Mutations in a nanobody directed at a Methylobacteriaceae DNA-binding protein

The target is a DNA-binding protein from Methylobacteriaceae.

Target sequence: MSANPQVHSPAQAPAVSSHAAVFDRIRNGLNVRVSDLAPVIGITEQGLYRAIREKRVEAISIGRAVFVPARVAAPLVGMRADAIAA

Starting nanobody, numbered sequentially along the chain: QVQLVESGGGLVQAGGSLRLSCAASGSIPSNNRMGWYRQAPGKQRELVAAITISGITIYADSVKGRFTISRDNAKNTVYLQMNSLKPGDTAVYYCNLFYYDSGRSYSYWGQGTQVTVSS

All structures and binding outcomes are predicted from models of the complex, and none is measured.

The first design makes T52S and I58V in the binder's CDR2, where T52 packs against target P75 and L76, and I58 against target I41 and I43. From what the model says, the pair likely enhances binding, and it becomes the template. S52 keeps P75 and V58 keeps I43, while binder Y99 gains contact with target G78 and binder R33 loses its hydrogen bond to the target L76 backbone. Smaller side chains may seat the loop more comfortably, although neither mutation can be credited alone.

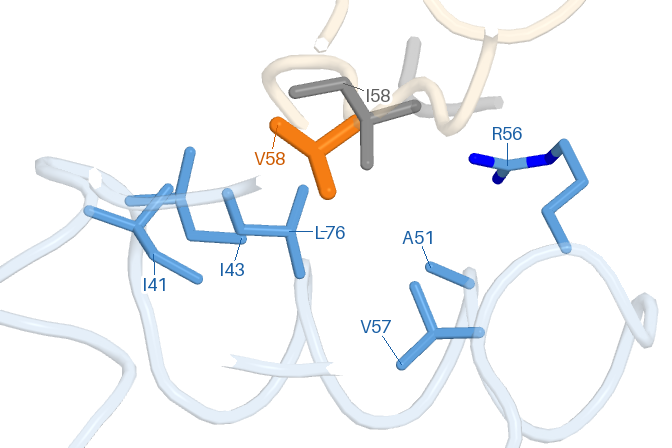
I58V near target I41, I43 and L76, with the old side chain gray, the new one orange and target residues blue. Only one of the repeated predictions is pictured each time, with dashes for its possible hydrogen bonds; the description keeps to bonds found in a majority of the models.

Design 2 makes S54M at a CDR2 serine that only grazes target P75. Following this mutation, the complex shows greatly impaired predicted binding, so the template stays. No reliable pose emerges. Methionine may be too long here, or the loop may depend on a small polar residue.

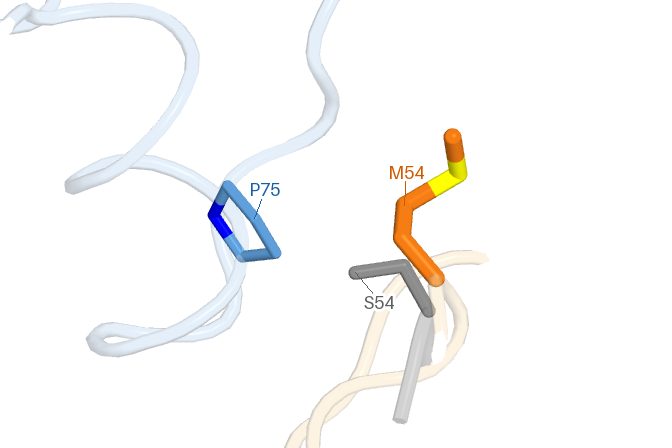
S54M beside target P75.

Design 3 reverses one earlier mutation with V58I, at the valine resting on target I43. This binder is predicted to bind far more loosely than the template, and its placement is uncertain. Isoleucine was tolerated alongside T52 in the starting binder, so the preference for valine appears to depend on the residue at 52.

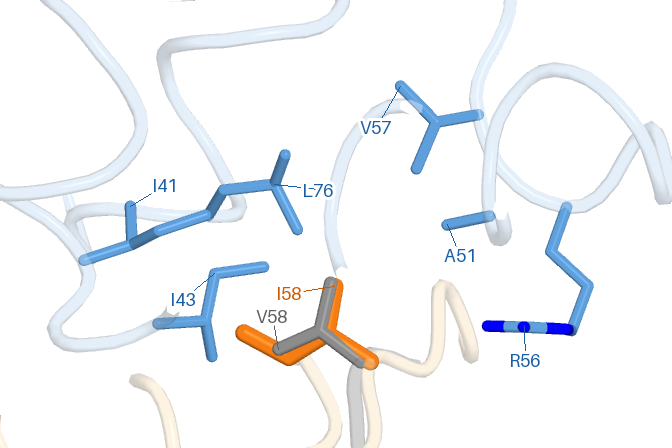
V58I near target I41, I43 and L76.

Design 4 again replaces the valine on target I43 with V58I and adds S105I in CDR3, where serine brushes target P14 and S17. With both mutations, predicted affinity falls steeply. No dependable pose forms, so the added hydrophobic side chain evidently does not rescue V58I.

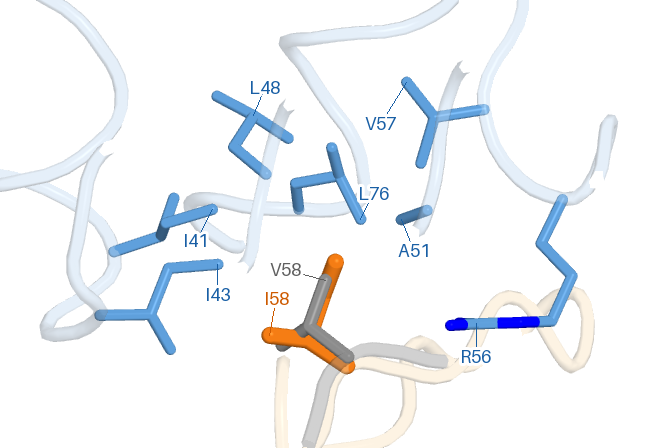
V58I near target I41, I43 and L48.

Design 5 combines N31T in CDR1 with V58E. N31 hydrogen-bonds to the target M79 backbone and packs against M79 and R80, while V58 contacts target I43. The model says the pair likely weakens binding severely, and it cannot place the binder reliably. A charge against isoleucine is a plausible cost, though threonine may also lose the asparagine's hydrogen bond.

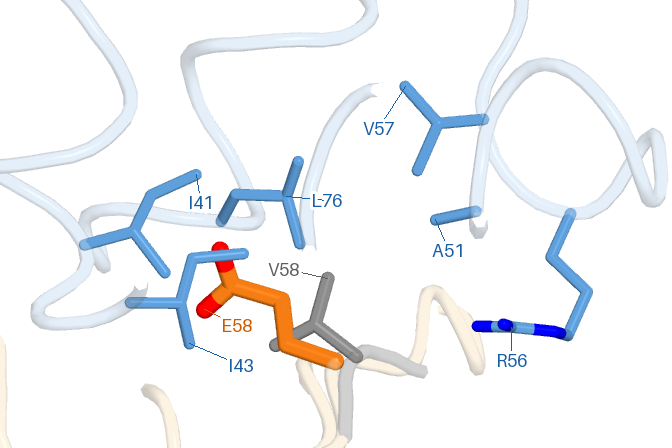
V58E near target I41 and I43, overlaid on the template's pose.

Design 6 makes N31K and Y99I, replacing the asparagine on target M79 and R80 and the CDR3 tyrosine on target G78. After these mutations, modelled binding is much poorer, with no settled pose. Lysine could repel R80, and isoleucine lacks a flat ring to lay against glycine, but the effects cannot be separated.

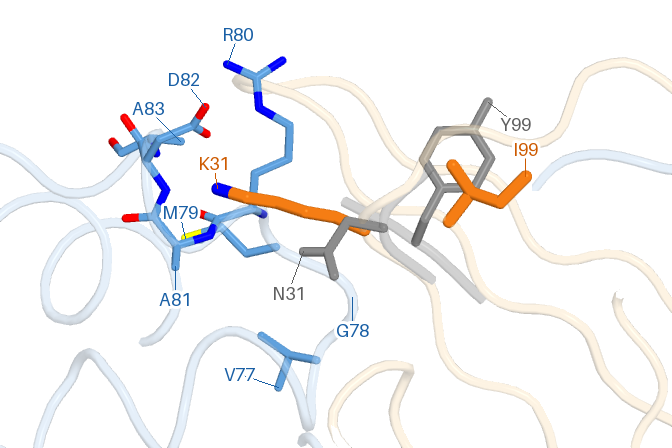
N31K and Y99I near target G78, M79 and R80, overlaid on the template's pose.

Design 7 makes I56E and Y59K in CDR2, where I56 packs against target L76 and Y59 against target R56. The binder is expected to hold the target far more loosely, and no clear pose is found. Both mutations look chemically mismatched, putting an acid beside leucine and a positive charge beside arginine.

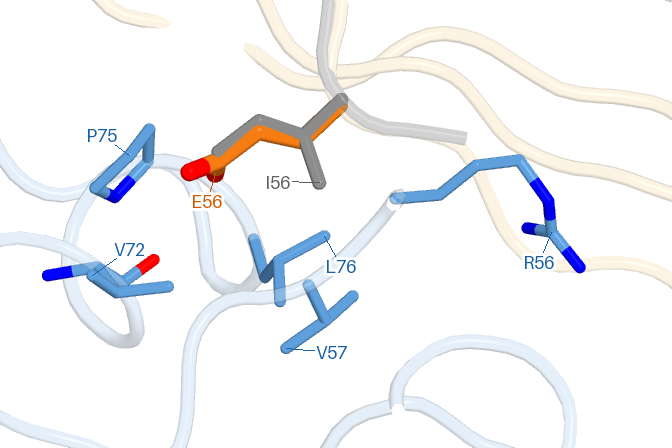
I56E near target R56, P75 and L76, overlaid on the template's pose.

Design 8 makes Y99F and Y100N in CDR3. Y99 lies on target G78, while Y100 packs against target F23 and M79 and hydrogen-bonds to G78, backbone to backbone. With this pair, predicted affinity stays about the same, and the template is kept. F99 only skims target V77 and G78, but N100 preserves the tyrosine's contacts. Binder R33 regains its bond to target L76, and binder L47 and S105 reach target I41 and F23, respectively. Position 100 may tolerate the change because its hydrogen bond needs no particular side chain.

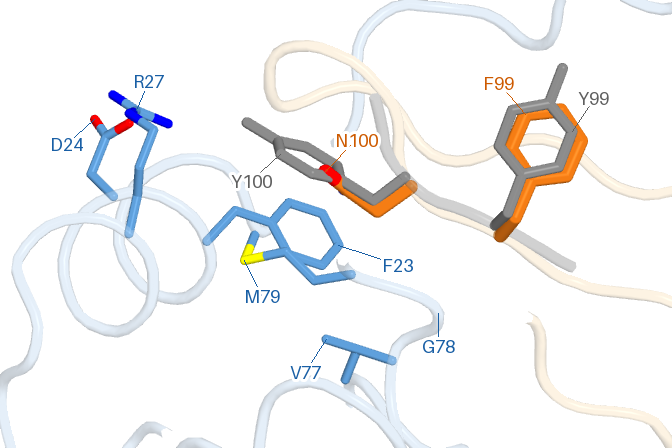
Y99F and Y100N near target F23, V77, G78 and M79.

Design 9 pairs I56E, at the isoleucine on target L76, with F98N, at a CDR3 ring that packs against target F23 and V77. According to the model, binding likely diminishes sharply. No trustworthy pose remains, plausibly because both mutations bring polar groups to hydrophobic surfaces.

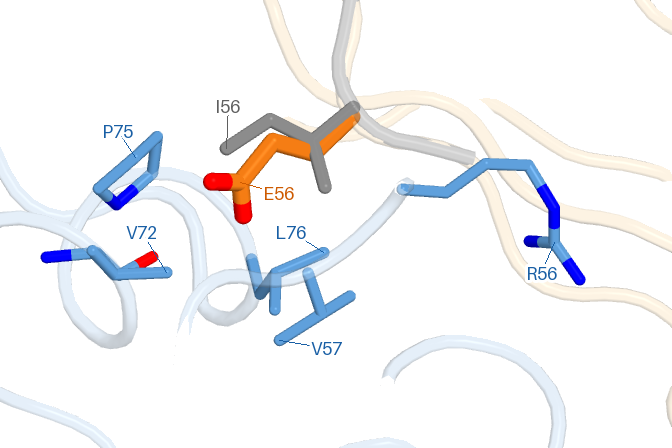
I56E near target V72, P75 and L76, overlaid on the template's pose.

Design 10 makes R33Q in CDR1 and I56T. R33 hydrogen-bonds to the target I41 backbone, and I56 contacts target L76. Following these mutations, predicted binding is heavily impaired and the pose is unresolved. Glutamine may be too short to reach the backbone, and threonine offers leucine less nonpolar surface. Either could account for the loss.

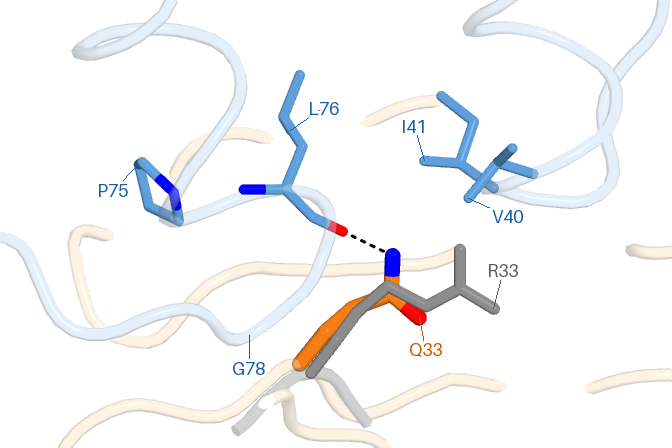
R33Q near target I41 and L76.

Design 11 makes Y99L and G103R in CDR3, where Y99 rests on target G78 and G103 has no consistent target contact. This binder is predicted to bind much more loosely and has no reliable placement. Losing the ring may matter, as may losing the glycine's flexibility.

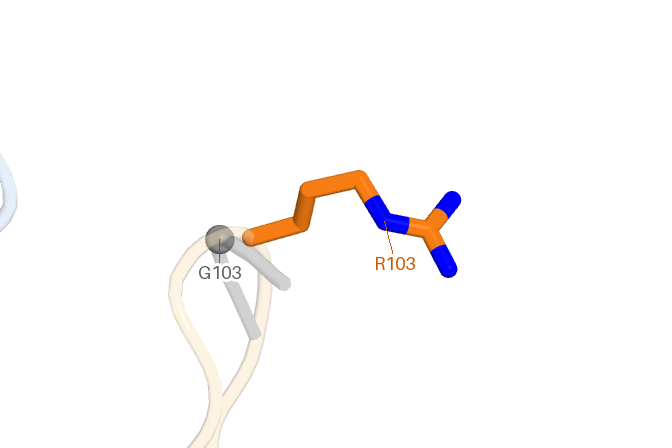
G103R, overlaid on the template's pose, with no target residue near enough to draw.

Design 12 makes N31W alone, at the asparagine that hydrogen-bonds to the target M79 backbone and packs against M79 and R80. With this mutation, predicted affinity rises substantially, and the design becomes the template. W31 keeps both packing partners and bonds to the target G78 backbone instead, while binder Y99 loses its packing on G78. The broad indole ring probably covers the methionine and arginine side chains better than asparagine does.

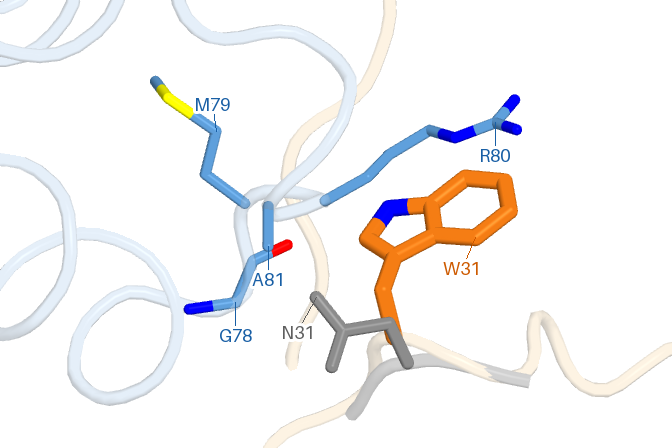
N31W near target G78, M79 and R80.

Design 13 makes W31F and S105P. W31 contacts target G78, M79 and R80, and S105 now shares a backbone hydrogen bond with target A15. From what the model says, the pair likely reduces binding greatly, so the template stays. The pose shifts, F31 retains only R80, and P105 just brushes target F23. Binder R33 and Y106 lose their packing on target L76 and P14, respectively. Phenylalanine lacks the indole's size and NH, and proline lacks a backbone NH, so both may contribute.

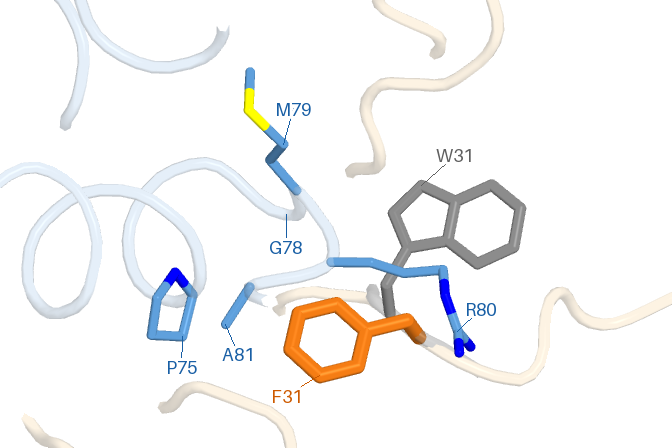
W31F near target G78, M79 and R80.

Design 14 makes S52D at the serine packed against target P75. After this mutation, the complex shows far weaker predicted binding and no settled pose. Serine and threonine both fit here, which suggests that a charge is poorly accommodated beside target P75 and L76.

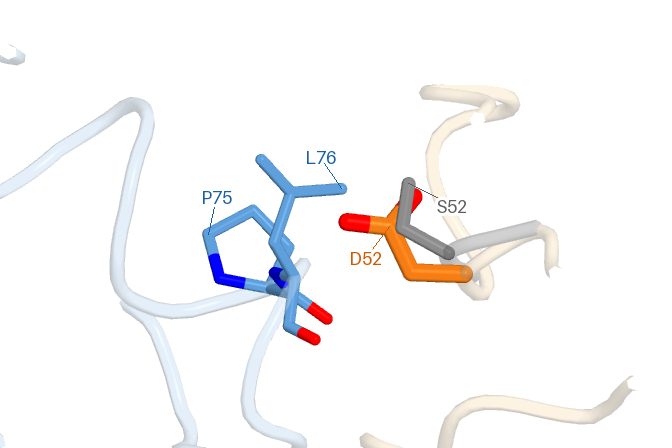
S52D near target P75 and L76, overlaid on the template's pose.

Design 15 makes F98Y and Y100R. F98 packs against target F23, V77 and G78, while Y100 contacts target S17, F23 and M79 and forms the backbone bond to G78. The binder is predicted to bind more tightly and becomes the template. In a shifted pose, Y98 keeps V77 and G78, and R100 keeps F23, M79 and the backbone bond. Binder S105 and Y106 lose contact with target A15 and P14. Arginine's long aliphatic stem may stand in for the ring, but the contacts do not explain the gain or assign it to either mutation.

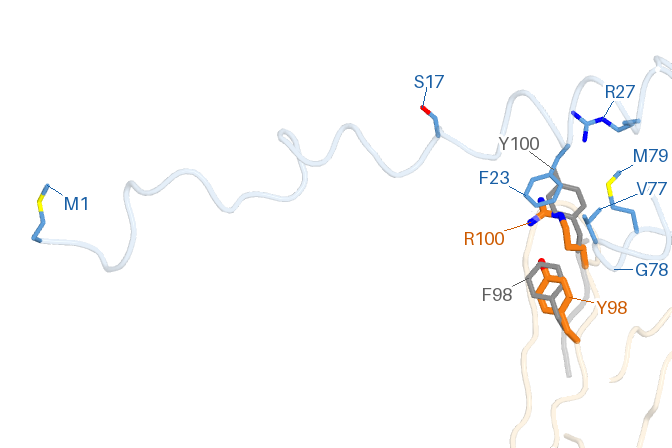
F98Y and Y100R near target F23, V77, G78 and M79.

Design 16 makes Y99K and R100F. Y99 now only grazes target G78, while R100 bonds to it and packs against target F23 and M79. With these mutations, affinity is expected to drop steeply, and the pose is uncertain. Because tyrosine was tolerated at 100, the loss of the ring at 99 is the likelier cause, though it is not tested alone.

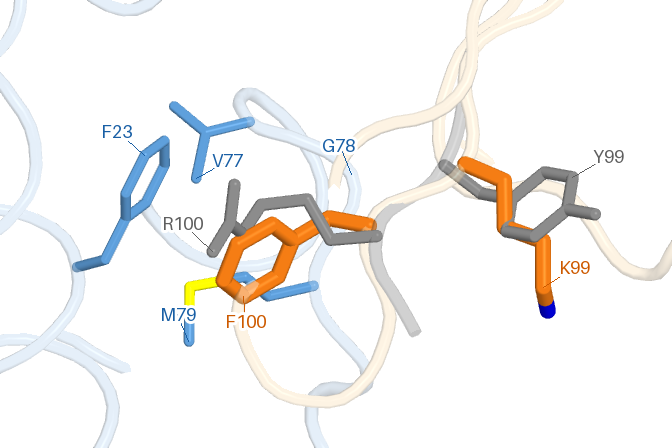
Y99K and R100F near target F23, G78 and M79, overlaid on the template's pose.

Design 17 makes W31Q at the tryptophan packed against target M79 and R80. The model says binding likely weakens greatly, and it finds no reliable pose. Glutamine probably cannot replace the indole's packing surface, although the contacts do not explain why the shorter asparagine was tolerated earlier.

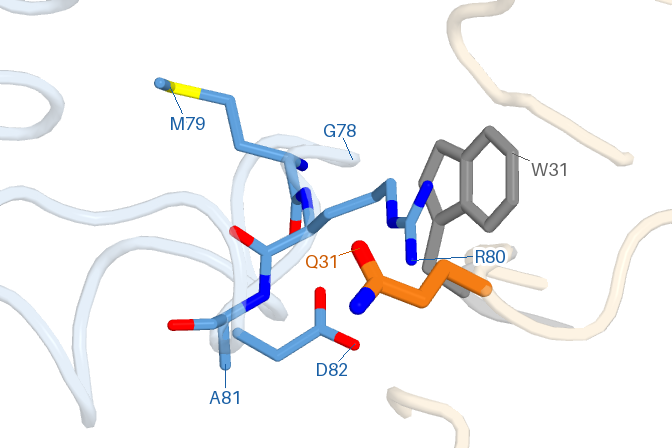
W31Q near target M79 and R80, overlaid on the template's pose.

The best design overall is design 15, which carries N31W, T52S, I58V, F98Y and Y100R. Its interface is modelled with confidence, and its predicted binding is far better than that of the starting nanobody.

Final sequence: QVQLVESGGGLVQAGGSLRLSCAASGSIPSWNRMGWYRQAPGKQRELVAAISISGITVYADSVKGRFTISRDNAKNTVYLQMNSLKPGDTAVYYCNLYYRDSGRSYSYWGQGTQVTVSS

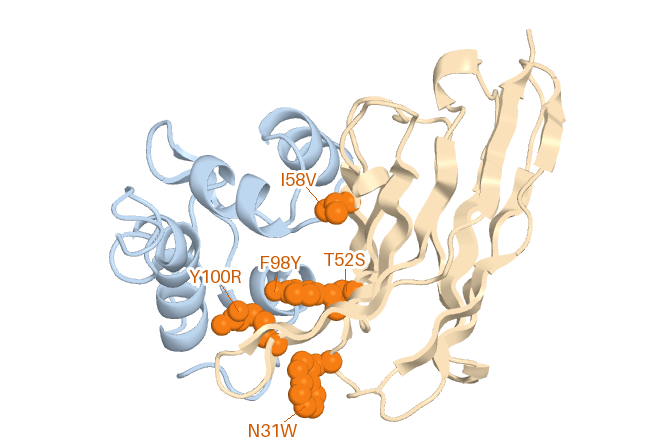
The final complex, with the target pale blue, the binder pale orange and side chains that differ from the start as orange spheres.

The predictions favor a binder that covers the target's hydrophobic residues and hydrogen-bonds to its exposed backbone. The clearest preference is tryptophan at binder position 31, against target M79 and R80. CDR2 does best with small, uncharged S52 and S54 near target P75, and with nonpolar I56 and V58 on target L76 and I43. In CDR3, the favored designs keep aromatic rings at 98 and 99, near target V77 and G78, although the evidence comes from paired mutations. Position 100 accepts tyrosine, asparagine or arginine, each packing on target F23 and M79 while its backbone bonds to G78.

The best design also retains binder R33, bonded to the backbone of target I41 and L76, and binder T57 and Y59 against target R56. In its framework, L47 covers target I41 through I43 and K64 meets target R50. The predictions disfavor aspartate at 52, methionine at 54, isoleucine at 58 alongside S52, and glutamine at 31. Less directly, they argue against acids at 56 or 58 and against removing the rings at 98 or 99.